# Recognition of a Legionella anti-sigma-B factor antagonist by an antibody Fv

A phenylalanine on one of the target's helices lies where the two antibody chains meet, touched by side chains from both. The target is a putative anti-sigma-B factor antagonist from Legionella, and the binder is an Fv with a heavy chain (HC) and a light chain (LC). Nothing here is measured in a laboratory: every structure and every effect comes from computation.

Target sequence: MKINAFKPSSEMTFSTVQVDRERLVKYVRETTGDVIKLDLSEVTHCDSAGLALLIEAKRLSTQRSKVCQVEDMPKAVHALAEFCGVDGILNKNEINPM

Starting Fv: VH: EVKLVESGEGLVKPGGSLKLSCAASGFTINRNAMSWVRQTPEKRLDWVAYIESAGGYTYYADTVKGRFTISRDNARNTLYLQMSSLKSEDTAMYYCTRVEEPPEGPFMGVWGTGTTVTVSS VL: DIVMTQSQKFMSTSVGDRVSVTCKASQNIESYLAWYQQKSGQSPKVVIYSASNRASGVPDRFTGSGSGTDFTLTISNVQSEDLAEYFCHQTNDGKTTFGGGTKLEIK

Computed backbone of the complex, before any changes:
Amino acid sequence: MKINAFKPSSEMTFSTVQVDRERLVKYVRETTGDVIKLDLSEVTHCDSAGLALLIEAKRLSTQRSKVCQVEDMPKAVHALAEFCGVDGILNKNEINPM
Amino acid sequence: EVKLVESGEGLVKPGGSLKLSCAASGFTINRNAMSWVRQTPEKRLDWVAYIESAGGYTYYADTVKGRFTISRDNARNTLYLQMSSLKSEDTAMYYCTRVEEPPEGPFMGVWGTGTTVTVSS
Amino acid sequence: DIVMTQSQKFMSTSVGDRVSVTCKASQNIESYLAWYQQKSGQSPKVVIYSASNRASGVPDRFTGSGSGTDFTLTISNVQSEDLAEYFCHQTNDGKTTFGGGTKLEIK
């Protein structure tokens, strides 16, 4: 069985980020492979708090020497990342983003 | 009524420092990203800095990076701008803004009343 | 940086007229464009976001249009309270930039 990707809430926003963070921590802890996959295909709305969750996922992965891959990022999420100045962090596969 | 009110106006010499505050009422700032925008004497609007709703990351205009620090105290419902190494080109009316981030795209939905910073020798 | 150009610095109109304020981006910004109104002695106030969406409380006589590089704010049936300066604002990237402003005068 392939390791399932982590899917945040469809609204990746201030309202959902605390619950999704708890789910993310569990997923990272229980994943045995070298890759943490974030599947954003179902995200319909993201705010800056939602982007902070993605940055946290990269931090948690780096702490466990794993590569964090963001998959199927919607165009609107990418645009928000550019507006927030974090697109460089989110588009890199590096373990320790700035 | 949703309001943002800046304070900390001042006249400073080049190289000086000043800290601006922005008090929010009618809403809690922890739900929104916030920004500072300034308006020069020539009426040009320049974005200054951005901070995420929990303060997890910030972003700065190139002209202020390394000299200005945006911060927030969500418990006090207050946004700050610490300015140092001030230059004459920093002279402006400074506005605190609430950033709206709907699916259609971001914009500055609430603007403060503004506070004046004057930098002259 | 993305340069936002409002070629008309001043425009004169009369109550009841239709006026269009234009804004040109130096590169494709899709629809990530807002319009702000600033009346004399006041702070800016959002009128349009995402090129064509009216902000809450904004009268129907304000319409936004365009995409890519060419954008227009149209005010139909101009009222005396529409006397203001209008700024376009791109939010396509984080080094977000404003146009130079267009001052609308009522004659």
């Amino acid at each position: 069985m392939k390791i399932n990707a982590f899917k945040p809430s469809s609204e990746m926003t201030f309202s959902t980020v605390q619950v999704d963070r708890e789910r993310l921590v569990k997923y990272v802890r229980e994943t045995t492979g070298d890759v943490i996959k974030l599947d954003l295909s179902e995200v319909t709305h993201c705010d800056s708090a939602g982007l902070a969750l993605l940055i946290e996922a990269k931090r948690l992965s780096t702490q466990r020497s794993k590569v964090c891959q963001v998959e199927d990022m919607p165009k609107a999420v990418h645009a928000l990342a550019e507006f927030c100045g974090v697109d460089g962090i989110l588009n890199k596969n590096e373990i320790n983003p700035m | 009524e949703v309001k943002l009110v800046e304070s900390g106006e001042g006249l400073v010499k080049p190289g000086g420092s000043l800290k601006l505050s922005c008090a929010a009422s009618g809403f809690t700032i922890n739900r929104n990203a916030m920004s500072w925008v300034r308006q020069t004497p020539e009426k040009r609007l320049d974005w200054v800095a951005y901070i995420e709703s929990a303060g997890g990351y910030t972003y700065y205009a190139d002209t202020v990076k390394g000299r200005f620090t945006i911060s927030r105290d969500n418990a006090r419902n207050t946004l700050y701008l610490q300015m140092s190494s001030l230059k004459s080109e920093d002279t402006a009316m400074y506005y605190c803004t609430r950033v709206e981030e709907p699916p259609e795209g971001p914009f500055m939905g609430v603007w403060g009343t503004g506070t004046t910073v004057t930098v002259s020798s | 940086d993305i340069v936002m150009t409002q070629s008309q610095k001043f425009m004169s109109t009369s109550v009841g007229d239709r006026v269009s304020v234009t804004c040109k981006a130096s590169q494709n910004i899709e629809s990530y464009l807002a319009w702000y109104q600033q009346k004399s002695g006041q702070s800016p106030k959002v009128v349009i976001y995402s090129a064509s969406n009216r902000a809450s409380g904004v009268p129907d006589r304000f319409t936004g249009s365009g995409s890519g590089t060419d954008f227009t704010l149209t005010i139909s049936n101009v009222q005396s309270e529409d006397l203001a300066e209008y700024f376009c604002h791109q939010t396509n990237d984080g080094k977000t930039t404003f146009g130079g402003g267009t001052k609308l005068e009522i004659k």

Numbering is sequential along each chain. Binder residues carry HC or LC, and unprefixed residues belong to the target.

The phenylalanine, F83, contacts HC Y50, HC V99, HC P106 and LC T91. Nearby, HC E52 and HC Y57 lie against the helix running from S48 through I55, while HC E101 reaches H45, D47 and S48. Each mutant is compared with the template, the best design up to that point.

## 1. HC A33L

If HC A33L is applied to the binder, binding is predicted to go up. In CDR-H1, the alanine only grazes target S48, whereas leucine rests against it. The longer side chain probably fills a gap, outweighing the contact that HC Y50 loses with C84. This mutant becomes the template.

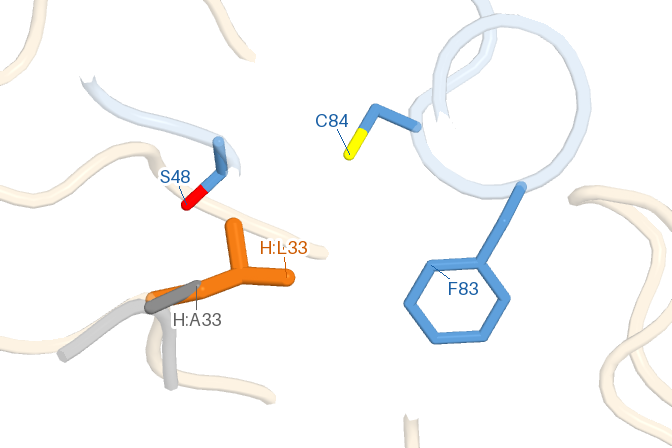
HC A33L near target S48, F83 and C84, with the old side chain gray, the new one orange and target residues blue. These views use one predicted model apiece and draw its polar contacts as dashes; only those that persist from model to model count as bonds in the text.

## 2. HC R31S

The HC R31S mutant's affinity is estimated to be close to that of the template. Both arginine and serine at this CDR-H1 position lie against target F14, so the contact seems to need neither length nor positive charge. The template is unchanged.

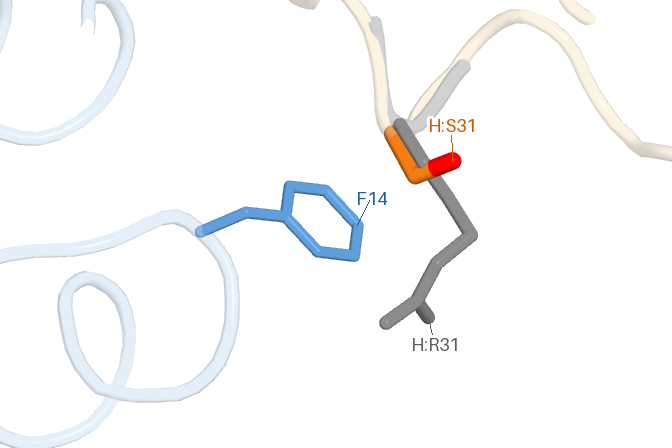
HC R31S beside target F14.

## 3. HC R31K/E52Y

As a variant of the template, HC R31K/E52Y is predicted to be a far weaker binder. No reliable complex emerges, so its contacts cannot be read. Lysine is a conservative replacement beside F14, where even serine is tolerated. Suspicion therefore falls on CDR-H2, where a tyrosine ring may crowd the glutamate's neighbors S48, A49 and A52. Neither substitution is kept.

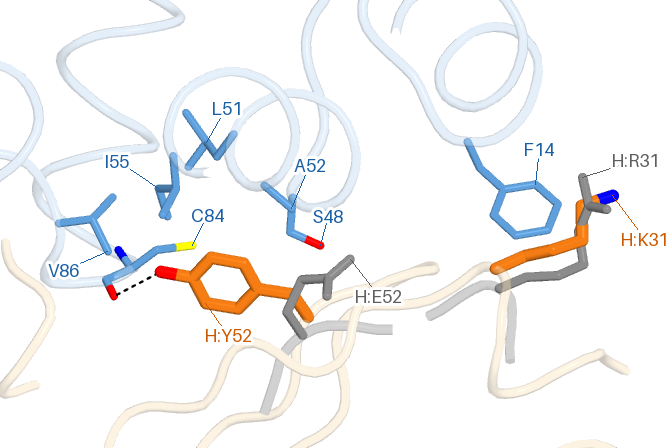
HC E52Y and HC R31K with target F14, S48, L51, A52, I55, C84 and V86.

## 4. HC Y50F with LC G94Y

With HC Y50F and LC G94Y applied, predicted binding falls sharply, and the model finds no convincing placement. In the template, HC Y50 meets F83, and LC G94 in CDR-L3 forms a main-chain hydrogen bond with E82. One substitution removes a hydroxyl and the other adds a large ring close to the target backbone. Either could be responsible, and both are dropped.

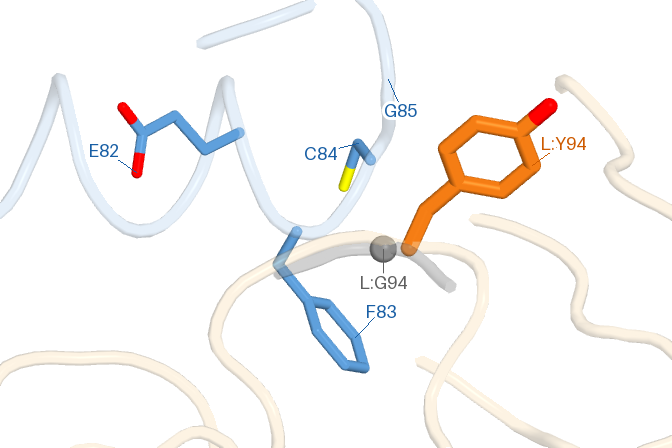
LC G94Y near target E82, F83, C84 and G85.

## 5. HC Y57D with LC T91D

The affinity of the HC Y57D, LC T91D mutant is estimated to be far below the template's, with no dependable bound structure. HC Y57 in CDR-H2 normally hydrogen-bonds to the S48 backbone and covers L51, A52, I55, C84 and V86, while LC T91 in CDR-L3 touches F83. Both surfaces are largely nonpolar and would offer a carboxylate little in exchange for the water it sheds. The template stands.

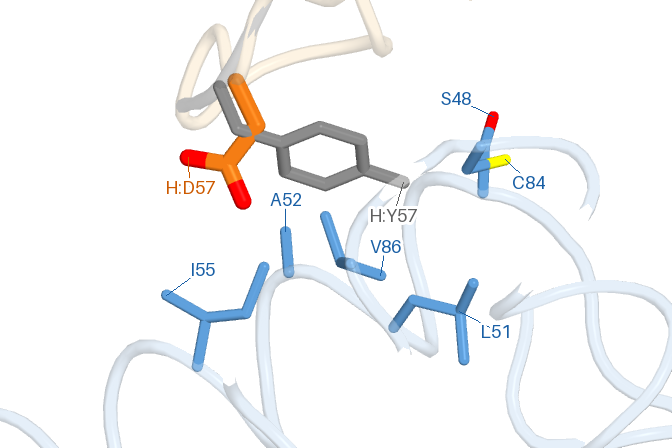
HC Y57D, laid onto the earlier design's pose, with target S48, L51, A52, I55, C84 and V86.

## 6. LC E30D/N92R

Relative to the template, LC E30D/N92R is predicted to be a stronger binder. LC N92 in CDR-L3 only brushes A79, E82 and F83; arginine lies along A79 and forms a salt bridge with E82. In CDR-L1, LC E30 pairs with K75 in the starting design but has no stable partner in the template, and aspartate finds none either. The arginine is the likelier source of the gain, though it is not tested alone. Both substitutions are carried forward.

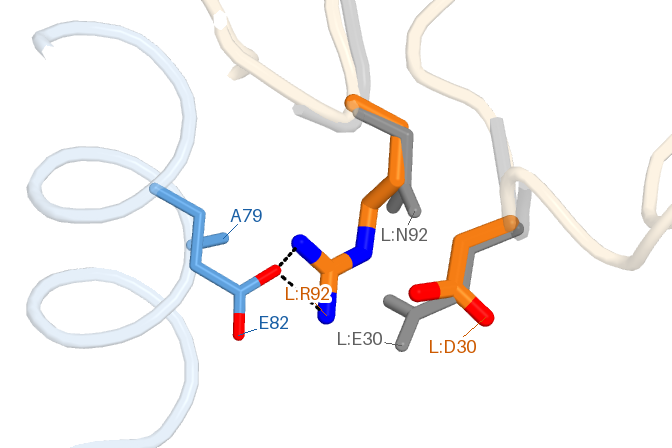
LC N92R and LC E30D with target A79 and E82.

## 7. LC D93G

If LC D93G is introduced, binding is expected to rise. Aspartate and glycine both make only glancing contact with E82 and F83, so the contacts do not explain the gain. Removing a negative charge near E82 may help, as may a more pliable CDR-L3 backbone. The glycine joins the template.

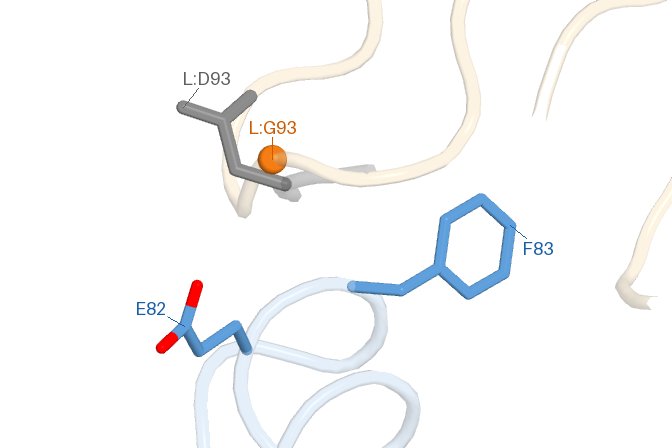
LC D93G near target E82 and F83.

## 8. HC P103E with LC T91I

The HC P103E, LC T91I mutant's estimated affinity is lower than the template's. The new CDR-H3 glutamate keeps the proline's contact with H45 but approaches target E11, a like charge. Isoleucine touches F83 as threonine does, and HC L33 now reaches that ring too. Repulsion and the loss of proline's rigidity are plausible costs, but the isoleucine cannot be cleared. Neither is retained.

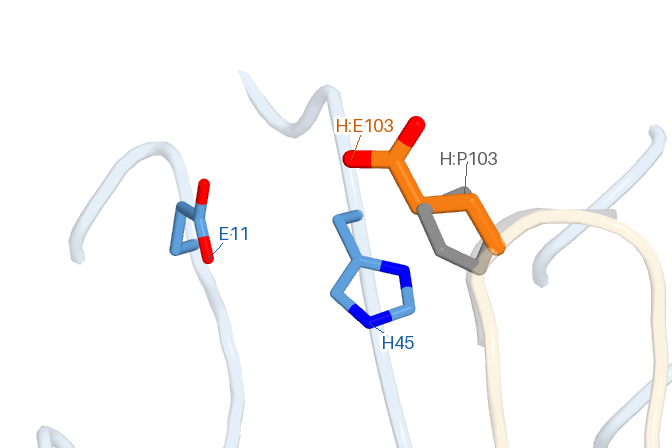
HC P103E with target E11 and H45.

## 9. HC L33G with LC G94A

As a variant of the template, HC L33G with LC G94A is a much weaker binder in the model. The Fv shifts on the target, and neither new residue holds a stable contact. Gone are the leucine's packing on S48, the main-chain bond from LC G94 to E82, and the contact of HC E52 with A49. A gap at HC position 33 would fit the earlier gain from leucine, although the alanine may contribute. The pair is discarded.

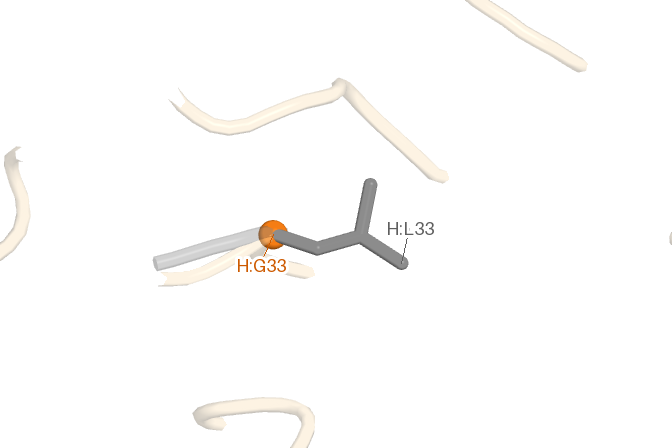
HC L33G, with the old binder laid onto the new pose and no target residue close enough to be drawn.

## 10. HC Y59Q

If HC Y59Q is applied, predicted binding stays about level. This CDR-H2 tyrosine lies against C84 and G85. Glutamine gives up C84 but remains on G85 and hydrogen-bonds to its backbone, apparently an even trade at this target loop. The template keeps tyrosine.

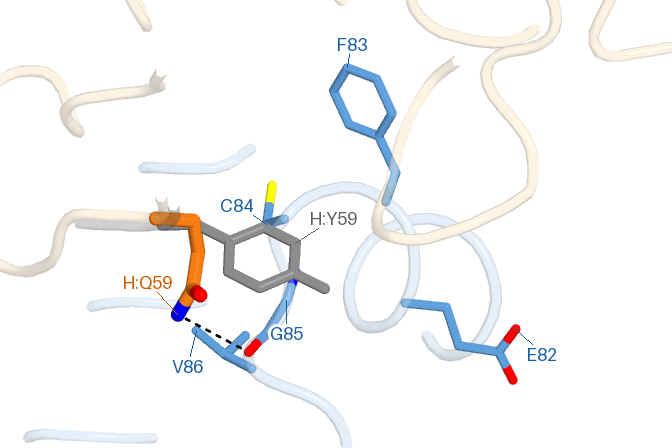
HC Y59Q with target E82, F83, C84, G85 and V86.

## 11. HC E52T

The affinity of HC E52T is estimated to be below that of the template. Glutamate spans S48, A49 and A52, whereas the shorter, branched threonine reaches only S48. Its neighbors change too: HC L33 trades S48 for F83, and HC Y57 loses both its packing and its hydrogen bond at S48. The glutamate seems to support the surrounding contacts, and it stays.

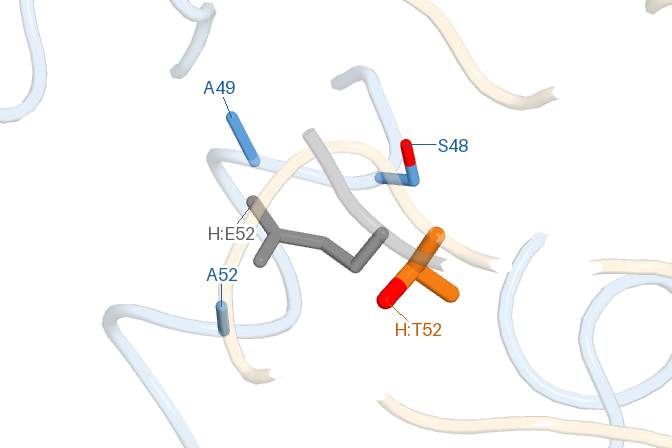
HC E52T against target S48, A49 and A52.

## 12. LC G94R

Compared with the template, LC G94R is predicted to be about equally effective. The main-chain bond to E82 disappears, and a salt bridge to D87 appears. Glycine is thus not indispensable here, perhaps because a long, flexible side chain can find a compensating partner. The template is unchanged.

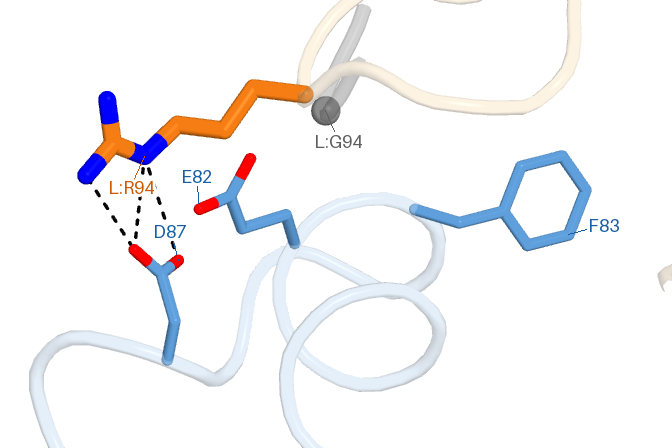
LC G94R with target E82, F83 and D87.

## 13. HC Y57N/Y59D

With HC Y57N/Y59D in place, computed binding drops steeply. Asparagine only skims A52 and I55, losing the tyrosine's broad coverage and its bond to S48, and aspartate scarcely reaches C84 and G85. HC L33 also loses S48, and HC E52 loses A49 and A52. These short polar side chains appear unable to hold CDR-H2 against the target. Both tyrosines remain in the template.

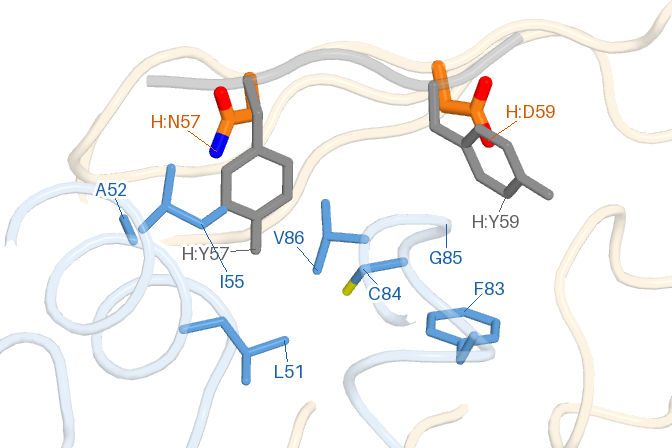
HC Y57N and HC Y59D with target L51, A52, I55, F83, C84, G85 and V86.

## 14. HC Y57L with LC T91S

The HC Y57L, LC T91S mutant's affinity is estimated to be lower than the template's. Leucine preserves the nonpolar contacts with L51, A52 and I55, but misses C84 and V86 and has no hydroxyl for the S48 backbone. Serine still touches F83. The decline is milder than in the mutants with a polar HC position 57, suggesting that hydrophobic packing supplies part of the tyrosine's value, though the accompanying substitutions differ. Neither change is adopted.

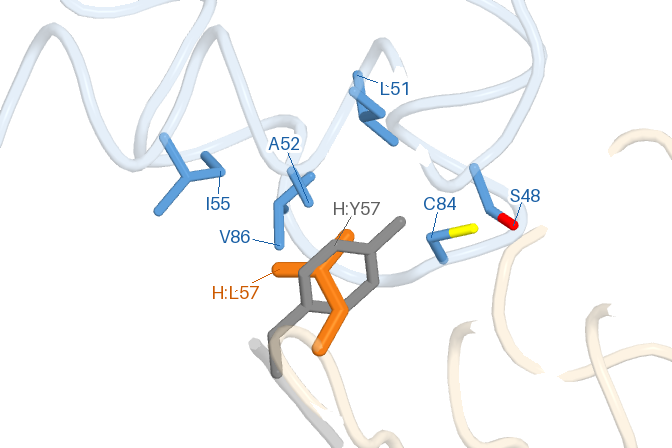
HC Y57L with target S48, L51, A52, I55, C84 and V86.

## 15. HC R31F/E101K

As a variant of the template, HC R31F/E101K is predicted to bind far more weakly, and no trustworthy complex is obtained. HC E101 in CDR-H3 sits close to the like charge of D47, so lysine might look attractive. However, the glutamate also hydrogen-bonds to the side chain and backbone of S48, and its main chain bonds to H45. Lysine cannot accept hydrogen bonds as a carboxylate does, which may explain the loss, though the new ring near F14 could also interfere. The template stands.

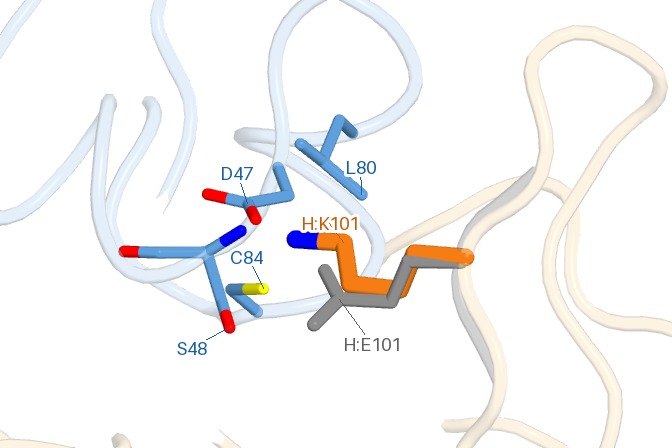
HC E101K, laid onto the earlier design's pose, with target D47, S48, L80 and C84.

## 16. HC L33S/Y50W

If HC L33S/Y50W is applied, binding is expected to stay roughly flat. Serine largely withdraws from S48, while tryptophan keeps F83 and extends to S48 and C84. The larger ring plausibly fills the room that leucine vacates. Elsewhere, HC E52 loses A52, HC Y57 loses L51, and LC G94 loses its bond to E82. The pair is not carried forward.

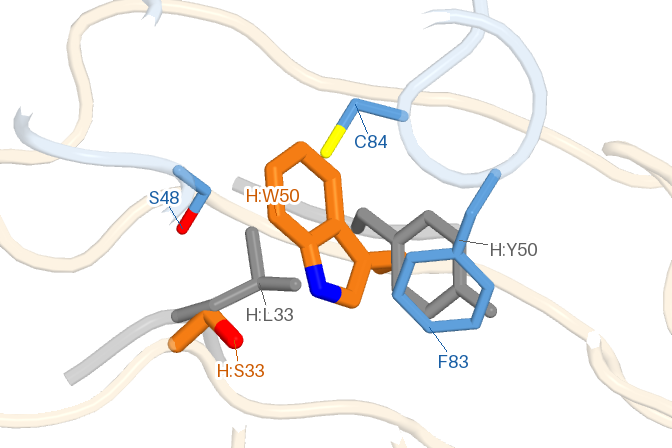
HC Y50W and HC L33S with target S48, F83 and C84.

## 17. HC S53V/P103A

The estimated affinity of HC S53V/P103A is lower than that of the template. In CDR-H2, serine only grazes F14 and A49, whereas valine settles against F14. Alanine keeps the proline's contact with H45 and adds a main-chain hydrogen bond. Yet HC E52 loses A49, and HC Y57 loses packing on S48 and L51. The local gains may come at the expense of the central fit, and neither substitution is kept.

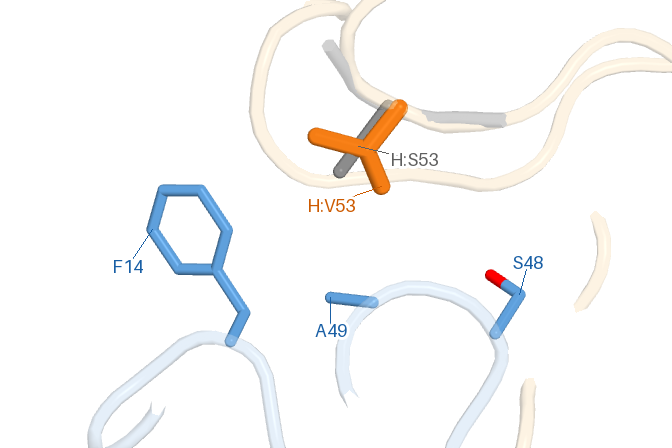
HC S53V with target F14, S48 and A49.

## The resulting design

The best design is mutant 7, which carries HC A33L and LC E30D/N92R/D93G. It is predicted to bind far better than the starting Fv, and its interface is modelled with confidence.

Final Fv: VH: EVKLVESGEGLVKPGGSLKLSCAASGFTINRNLMSWVRQTPEKRLDWVAYIESAGGYTYYADTVKGRFTISRDNARNTLYLQMSSLKSEDTAMYYCTRVEEPPEGPFMGVWGTGTTVTVSS VL: DIVMTQSQKFMSTSVGDRVSVTCKASQNIDSYLAWYQQKSGQSPKVVIYSASNRASGVPDRFTGSGSGTDFTLTISNVQSEDLAEYFCHQTRGGKTTFGGGTKLEIK

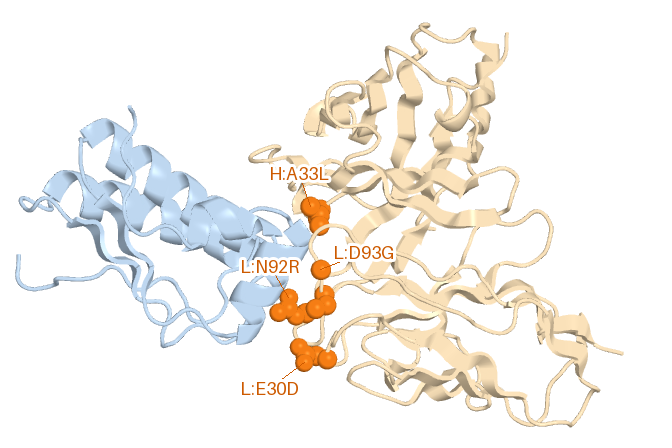
The final complex, with the target pale blue, the binder pale orange and side chains that differ from the start as orange spheres.

## What the target wants

The predictions favor close coverage of both F83 and the helix beginning at S48. HC Y50, HC V99, HC P106, LC T91 and LC T96 surround F83 with uncharged side chains. Against the helix, the preferred residues are tyrosine at HC 57, combining broad nonpolar contact with a hydrogen bond, and glutamate at HC 52, where threonine falls short. S48 is best served by the hydrogen bonds of HC E101 and by bulk from leucine at HC 33, for which tryptophan at HC 50 may stand in.

Near target E82, the predictions favor arginine at LC 92 and glycine over aspartate at LC 93. There is latitude at HC 31, HC 59 and LC 94, which accept serine, glutamine and arginine respectively.

The changes to avoid are known mostly from paired substitutions, so they are less certain individually. They include short polar residues at HC 57, a carboxylate beside F83, lysine at HC 101, large rings at HC 52 or LC 94, uncompensated loss of bulk at HC 33, and replacement of HC P103, particularly by an acid near E11.